Design review of an antibody Fv against the kinase RsbW

The binder covered a glutamate-rich stretch of beta strands, their adjoining loops and a neighboring helix bearing both acidic and basic side chains on the serine/threonine-protein kinase RsbW from Clostridia. All structures and outcomes here were predictions, untested by experiment.

Target: MNSNTVDLHIPGGESMRLVARLATVGYIASAGLTLDEAEDMKIAVAEALGAVGGERLHVQFSTADGAVEIAVVGDGKGRPREEVESEIARYVLRSLADEVEIEENGAGQIGSIRMKKRLSGGA

Starting design: VH: EVQLVESGGGVVQPGRSLRLSCAASEFTIDKASMHWVRQAPGKGLEWVALIWPLGAQTYYADSVKGRFTISRDNSKNTLYLQMNSLRAEDTAVYYCARLRNKYSTNSKGMYVWGQGTTVTVSS VL: EIVMTQSPAFMSATPGDKVNISCKASQDISKRLNWYQQKPGEAAIFIIQEENILQPGISPRFSGSGYGTDFTLTINNIESEDAAYYFCLQSYSYPYTFGGGTKVEIK

This is the structural model for those sequences.
Amino acid sequence: MNSNTVDLHIPGGESMRLVARLATVGYIASAGLTLDEAEDMKIAVAEALGAVGGERLHVQFSTADGAVEIAVVGDGKGRPREEVESEIARYVLRSLADEVEIEENGAGQIGSIRMKKRLSGGA
Amino acid sequence: EVQLVESGGGVVQPGRSLRLSCAASEFTIDKASMHWVRQAPGKGLEWVALIWPLGAQTYYADSVKGRFTISRDNSKNTLYLQMNSLRAEDTAVYYCARLRNKYSTNSKGMYVWGQGTTVTVSS
Amino acid sequence: EIVMTQSPAFMSATPGDKVNISCKASQDISKRLNWYQQKPGEAAIFIIQEENILQPGISPRFSGSGYGTDFTLTINNIESEDAAYYFCLQSYSYPYTFGGGTKVEIK
């Protein structure tokens, strides 16, 4: 299993978002995070997969420079969300990941999320 | 240090083309939203173009749509702005930028602007 | 396209003053309003992200406030090095748009 980079290009429907969540679990299991770090990232990615709109998604898993990085990127065809729901997602992500970068694709909809978790257990 | 260095500016006649380059150091350009911003002599800032992480989407100001193309070459860690059908009103200093900071609990933000490259369009 | 209207276009201040710069959006942009400082001949410096988040390395004399359509950048105890252009940027909807800028001079 190569821990460098894995790219998923999937339809944005709920069943395929579930597939991406399962792929996240598999990738994280090999990434060298502590149990708590892995749990944080699983929750963060689940939140990101729920928040990012699109008819197609690109999900990228990578490990470099002592960190696990996961990106969820939509196709700019996001669905409407309530502003409160978007702010909750932003808050949750910031509390779980070491670094978060969010791109909105108009009207406050989230178009992409990149999350990073540094490996503390590998030190 | 994280740096962005623009190049490719110059003096050209209306209707001609130029390609601007922006070389990034000490971060991976593919993993961030990257922007071009311009400033005409004695004028304010104007947002020009954006490319999402992983190249998923691009967006343009109305004033440049159809004439300008933002892109990047990941093997060279370089952002580009292809400018076709140049007009006098495109005369400006062009900056490449990471406009917004990532959210982080443990590290400093990492927005960065280049020093700019000057494009002059005159007969 | 969302139009950002800054006021005043120009102001002069004395060291120690409290300065307010207004930025008004043509529609509700929630808290997606950012502030930049630019000194002549230089690239801009990011000051405030998304209404009120002060950026690393920026003096706590700077603060942002507002929501929806009306936003304010406040500079408390202004200093001579604060003389610059100030721009707001909405990051709510593409295309992103800057305000027209406010030139601040220090006597």

H: and L: mark the binder's heavy and light chains, and unprefixed residues belong to the target. Numbering is sequential along each chain. Each mutant was built from and compared with the working design, the best up to that point.

1. The mutant had tyrosine in place of H:Pro53, a CDR-H2 residue that only grazed Val73 and Ser112. The modelled interaction was essentially unchanged, and proline stayed. Tyrosine hydrogen-bonded to the backbone of Glu101 and Ser112 through Arg114, but lost contacts at H:Leu54, L:Tyr92 and L:Tyr94 may have offset this.

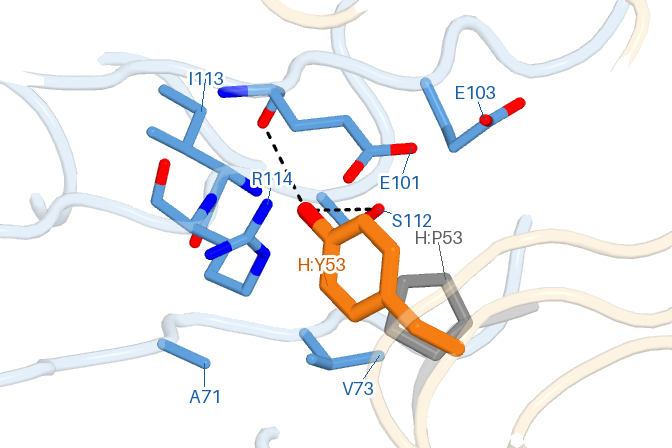
Tyrosine in place of H:Pro53 near Val73, Glu101 and Ser112, with the old side chain gray, the new one orange and target residues blue. Each close-up shows one of several predicted models, with close polar atoms joined by dashes; the description keeps to bonds found in a majority of the models.

2. Serine went in place of H:Gly55, which had no steady contact, and asparagine in place of H:Ser104, which hydrogen-bonded to the Asp98 backbone from CDR-H3. The pair was predicted to stabilize the complex and entered the working design. H:Ser55 brushed Val73, H:Asn104 bonded to the backbone of Arg94 and Ala97, and H:Arg100 gained a salt bridge to Glu103. Neither substitution could be credited alone.

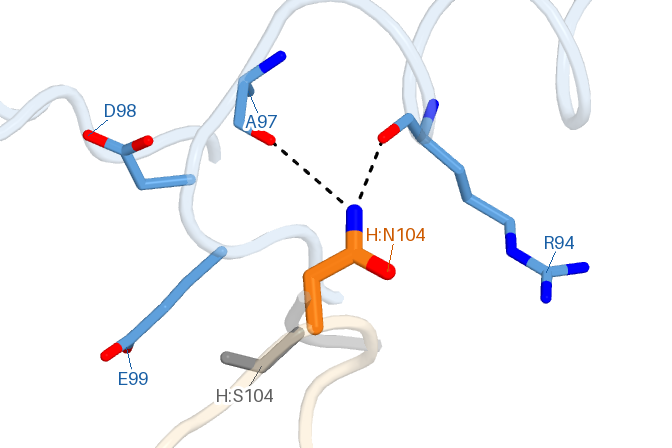
Asparagine in place of H:Ser104, with Arg94, Ala97 and Asp98.

3. Arginine was tried in place of L:Ser30, a CDR-L1 residue hydrogen-bonded to Glu83 on the helix. The modelled interaction got stronger, and arginine was carried forward. It formed a salt bridge with Glu83, probably suiting the carboxylate better than a neutral hydroxyl had.

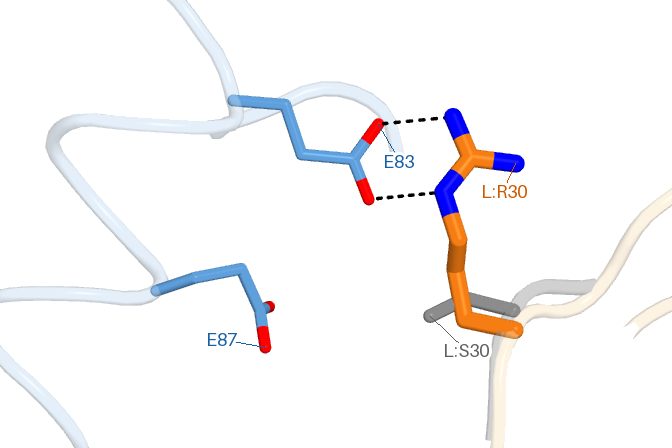
Arginine in place of L:Ser30, beside Glu83 and Glu87.

4. In CDR-L3, histidine went in place of L:Tyr92, which touched Glu83, Gly106 and Ala107, and leucine in place of L:Tyr94, which engaged Glu103 and Asn105. Together they were computed to be highly unfavorable and were dropped. Histidine held only Glu83, while leucine rested against Asn105 and Gly106. Lost hydrogen bonds to the loop and Glu103 plausibly mattered, though the cost could not be divided between the substitutions.

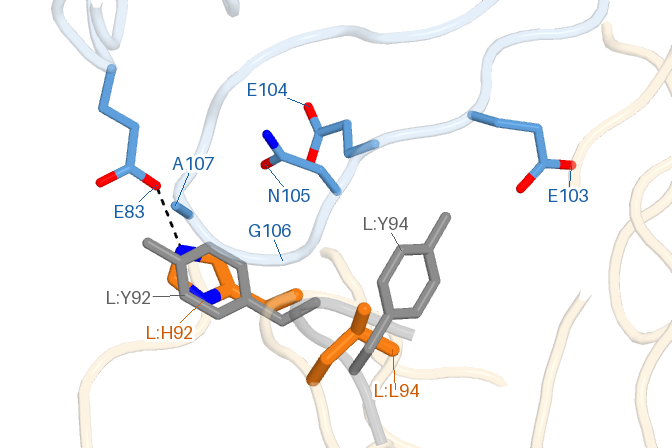
Histidine in place of L:Tyr92 and leucine in place of L:Tyr94, with Glu83, Glu103, Asn105 and Gly106.

5. This mutant carried lysine in place of L:Tyr94, whose ring lay against Glu103 and Asn105. It was predicted to destabilize the complex and was set aside. Lysine bonded only to the Glu104 backbone and made no salt bridge, suggesting that tyrosine's fit mattered more here than positive charge.

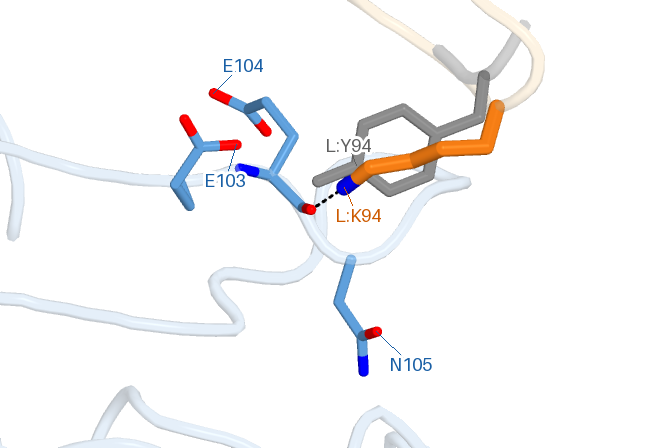
Lysine in place of L:Tyr94, near Glu103, Glu104 and Asn105.

6. Tyrosine was put in place of L:Arg32, which formed salt bridges with Glu87 and Glu104 while lying close to Arg90. The modelled interaction got much weaker, so arginine remained. Tyrosine hydrogen-bonded to Arg90 and touched Glu104 and Gly106. Pairing with the glutamates was apparently worth more than relieving repulsion from Arg90.

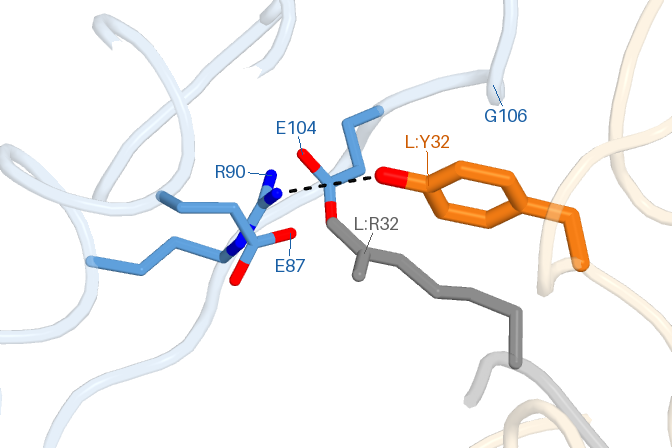
Tyrosine in place of L:Arg32, among Glu87, Arg90 and Glu104.

7. Phenylalanine went in place of H:Leu54, which sat against Gln60 and Val73 and bonded through its backbone to His58. This was computed to be unfavorable and was not kept. The ring preserved those contacts and added Ala71 and Arg114, while H:Pro53 lost Ser112. Crowding was possible, but the contacts gave no clear explanation.

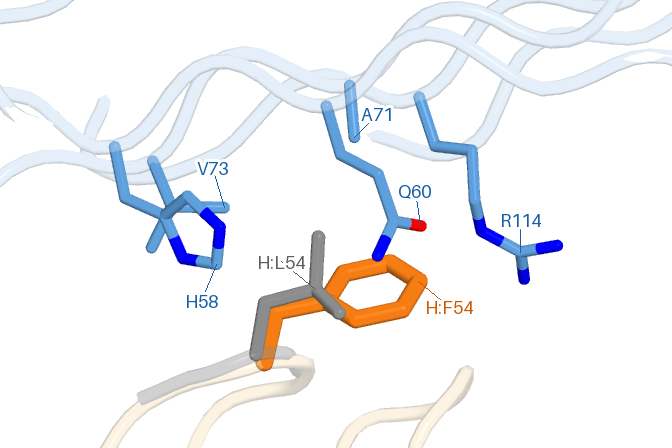
Phenylalanine in place of H:Leu54, with His58, Gln60, Ala71, Val73 and Arg114.

8. The substitution was asparagine in place of H:Arg98, the CDR-H3 salt-bridge partner of Glu101. It was predicted to destabilize the complex and was discarded. Asparagine found no steady contact and the binder shifted, suggesting that the long, charged side chain had helped fix its position.

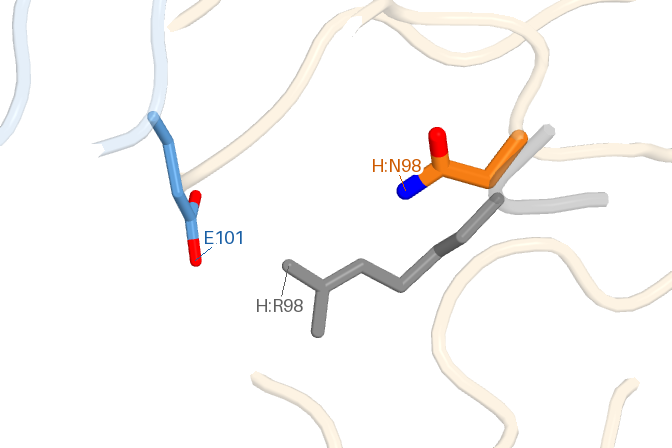
Asparagine in place of H:Arg98, shown with Glu101.

9. Arginine was tested in place of H:Thr105, which leaned on Glu99 and hydrogen-bonded to it. The modelled interaction got weaker, and threonine stayed. Arginine formed a salt bridge with Asp98 but left Glu99, and neighboring H:Tyr103 lost Arg90 and Ile102. The new ion pair may have disturbed the loop's fit.

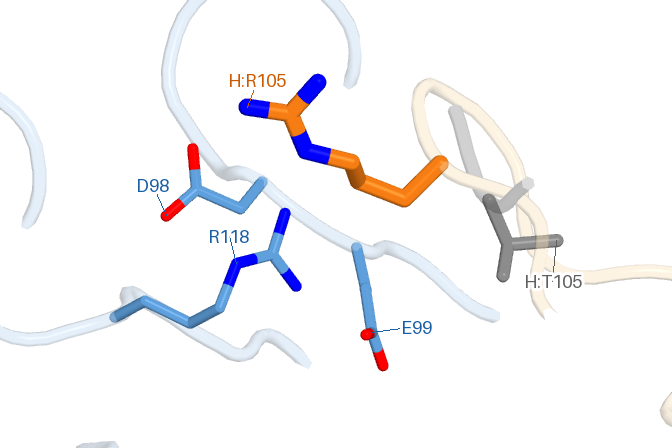
Arginine in place of H:Thr105, near Asp98, Glu99 and Arg118.

10. Tyrosine was again put in place of H:Pro53, which now touched only Ser112. The substitution was computed to be favorable and joined the working design. The ring lay among Val73, Glu101, Glu103, Ser112 and Arg114, with the same backbone hydrogen bonds as in mutant 1. This time L:Tyr92 and L:Tyr94 lost nothing, although L:Tyr96 let go of Glu103, so the benefit may have depended on the intervening substitutions.

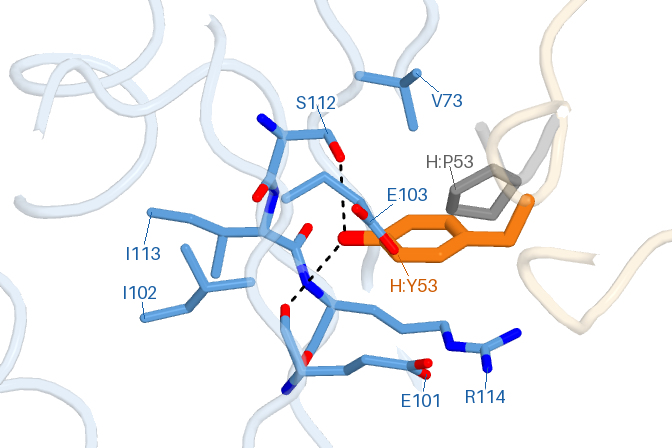
Tyrosine in place of H:Pro53, with Val73, Glu101, Glu103, Ser112 and Arg114.

11. The mutant had tyrosine in place of H:Lys108, a CDR-H3 residue without a steady target contact. The computed effect was neutral, and lysine was retained. Tyrosine found no partner either, consistent with a position outside the interface.

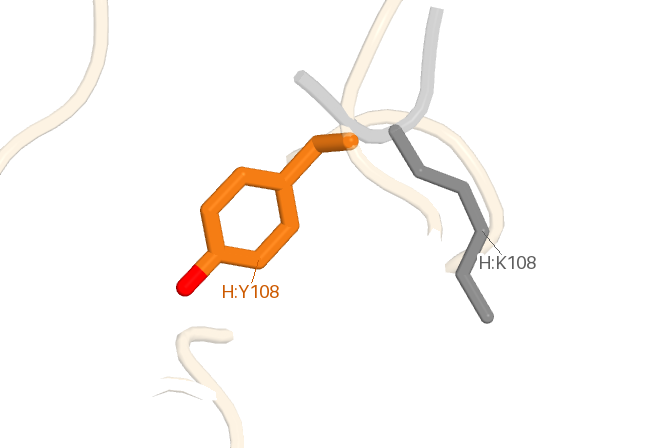
Tyrosine in place of H:Lys108, with no target residue close enough to draw.

12. Glycine went in place of H:Ser107, which also had no lasting contact with the target. Predicted stability stayed about level, and the working design stood. Glycine made no contact, and the loss of the H:Thr105 hydrogen bond to Glu99 seemed to cost little.

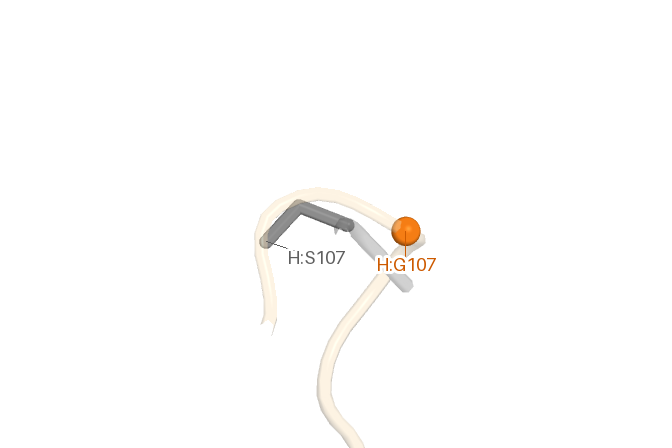
Glycine in place of H:Ser107, with no target residue near enough to show.

13. Threonine was tried in place of L:Arg30, which was paired with Glu83. The modelled interaction got weaker, so arginine was kept. Threonine scarcely reached the glutamate. Together with the original serine, this suggested that the site rewarded length and positive charge.

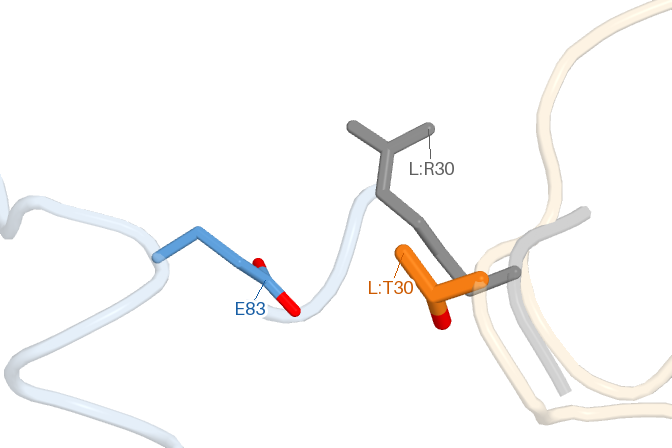
Threonine in place of L:Arg30, shown with Glu83.

14. Tyrosine went in place of H:Asn104, which hydrogen-bonded to the backbone of Arg94 and Ala97. It was predicted to destabilize the complex severely and was rejected. The ring lay along Arg94, Ala97, Asp98 and Glu99 without those bonds. This exposed backbone probably suited a compact polar side chain, since serine had also bonded nearby.

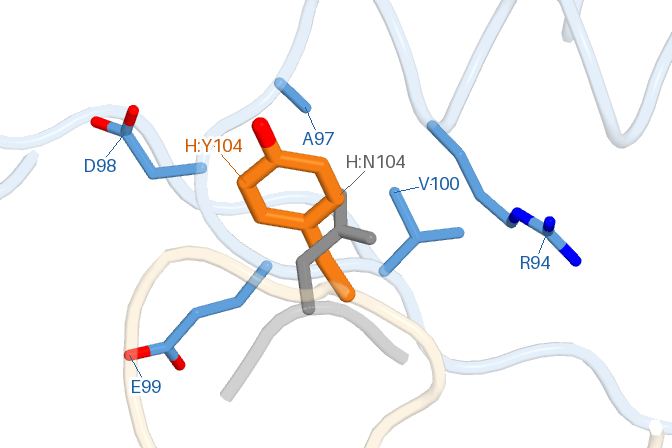
Tyrosine in place of H:Asn104, beside Arg94, Ala97, Asp98 and Glu99.

15. Arginine was put in place of H:Trp52, whose ring covered Gly76, Glu103, Gly111 and Ser112. The change was computed to be strongly unfavorable, and tryptophan stayed. Arginine gained a salt bridge to Glu103 and hydrogen bonds to Glu104 and Asn105, but lost Gly76 and Ser112. Glycines leave the backbone exposed, and a broad, flat ring likely fitted there better.

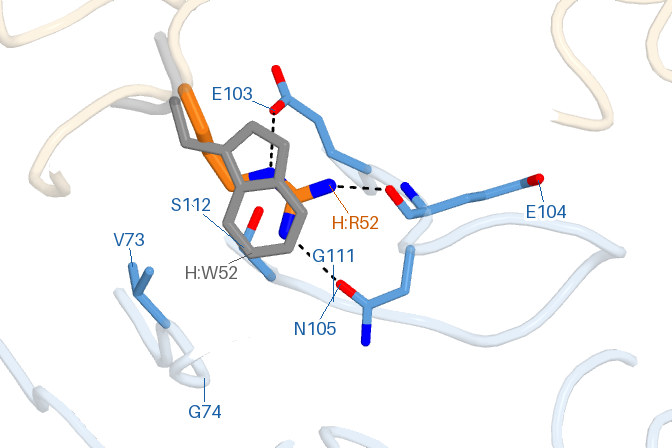
Arginine in place of H:Trp52, with Glu103, Asn105, Gly111 and Ser112.

16. Phenylalanine was retested in place of H:Leu54, which now followed H:Tyr53 and touched His58 and Gln60. The modelled interaction got far weaker, and leucine remained. The ring met Gln60, Ala71 and Arg114, but the backbone bond to His58 was gone. Both attempts were consistent with limited room, perhaps tighter beside the tyrosine.

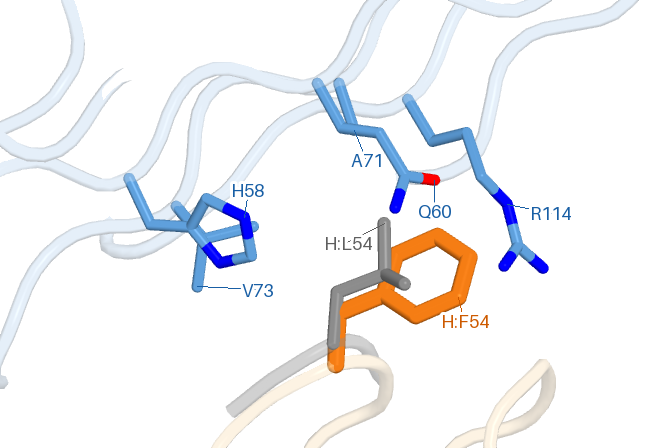
Phenylalanine in place of H:Leu54, near His58, Gln60, Ala71 and Arg114.

17. Tyrosine went in place of H:Lys31, a CDR-H1 residue with a salt bridge to Glu69 and hydrogen bonds to Ser62 and Arg114. Predicted stability hardly moved, and the substitution was not adopted. Only the bond from its backbone to Arg114 survived, so the lysine side chain apparently contributed little.

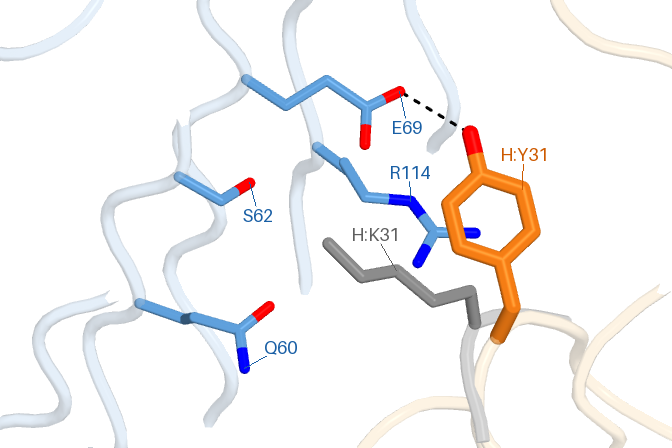
Tyrosine in place of H:Lys31, with Ser62, Glu69 and Arg114.

The best design was mutant 10, which differed from the start by H:Tyr53, H:Ser55, H:Asn104 and L:Arg30. Its modelled interaction was far stronger than the starting one, and its interface was predicted with confidence.

Final design: VH: EVQLVESGGGVVQPGRSLRLSCAASEFTIDKASMHWVRQAPGKGLEWVALIWYLSAQTYYADSVKGRFTISRDNSKNTLYLQMNSLRAEDTAVYYCARLRNKYNTNSKGMYVWGQGTTVTVSS VL: EIVMTQSPAFMSATPGDKVNISCKASQDIRKRLNWYQQKPGEAAIFIIQEENILQPGISPRFSGSGYGTDFTLTINNIESEDAAYYFCLQSYSYPYTFGGGTKVEIK

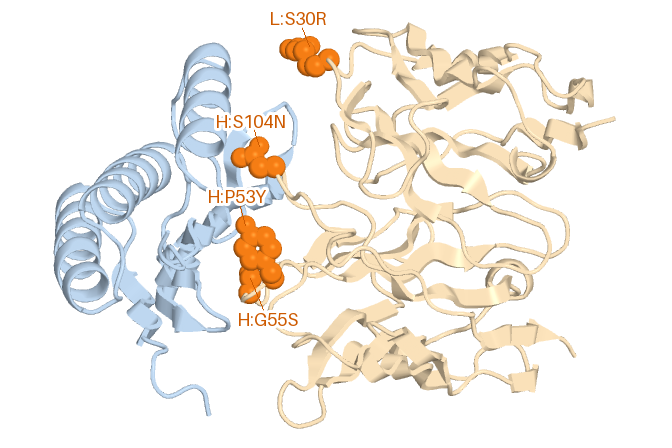
The whole final complex, with the target pale blue, the binder pale orange and the side chains that differ from the start as orange spheres.

The predictions favored positive charge at specific acidic sites: L:Arg30 at Glu83, L:Arg32 between Glu87 and Glu104, and H:Arg98 at Glu101. They favored aromatic rings over the strands, with H:Trp52 against Gly76 and Gly111, L:Tyr94 against Asn105 and, once the other substitutions were present, H:Tyr53 bonding to the backbone around Ser112. Smaller side chains were preferred at H:Leu54 beside Gln60, H:Asn104 at the backbone of Arg94 and Ala97, and H:Thr105 beside Glu99. H:Lys31, H:Ser107 and H:Lys108 each tolerated the one substitution tried.

The predictions argued against removing those arginines, putting aromatic bulk at H:Leu54 or H:Asn104, or trading a well-fitted side chain for a positive one merely because an acid lay nearby.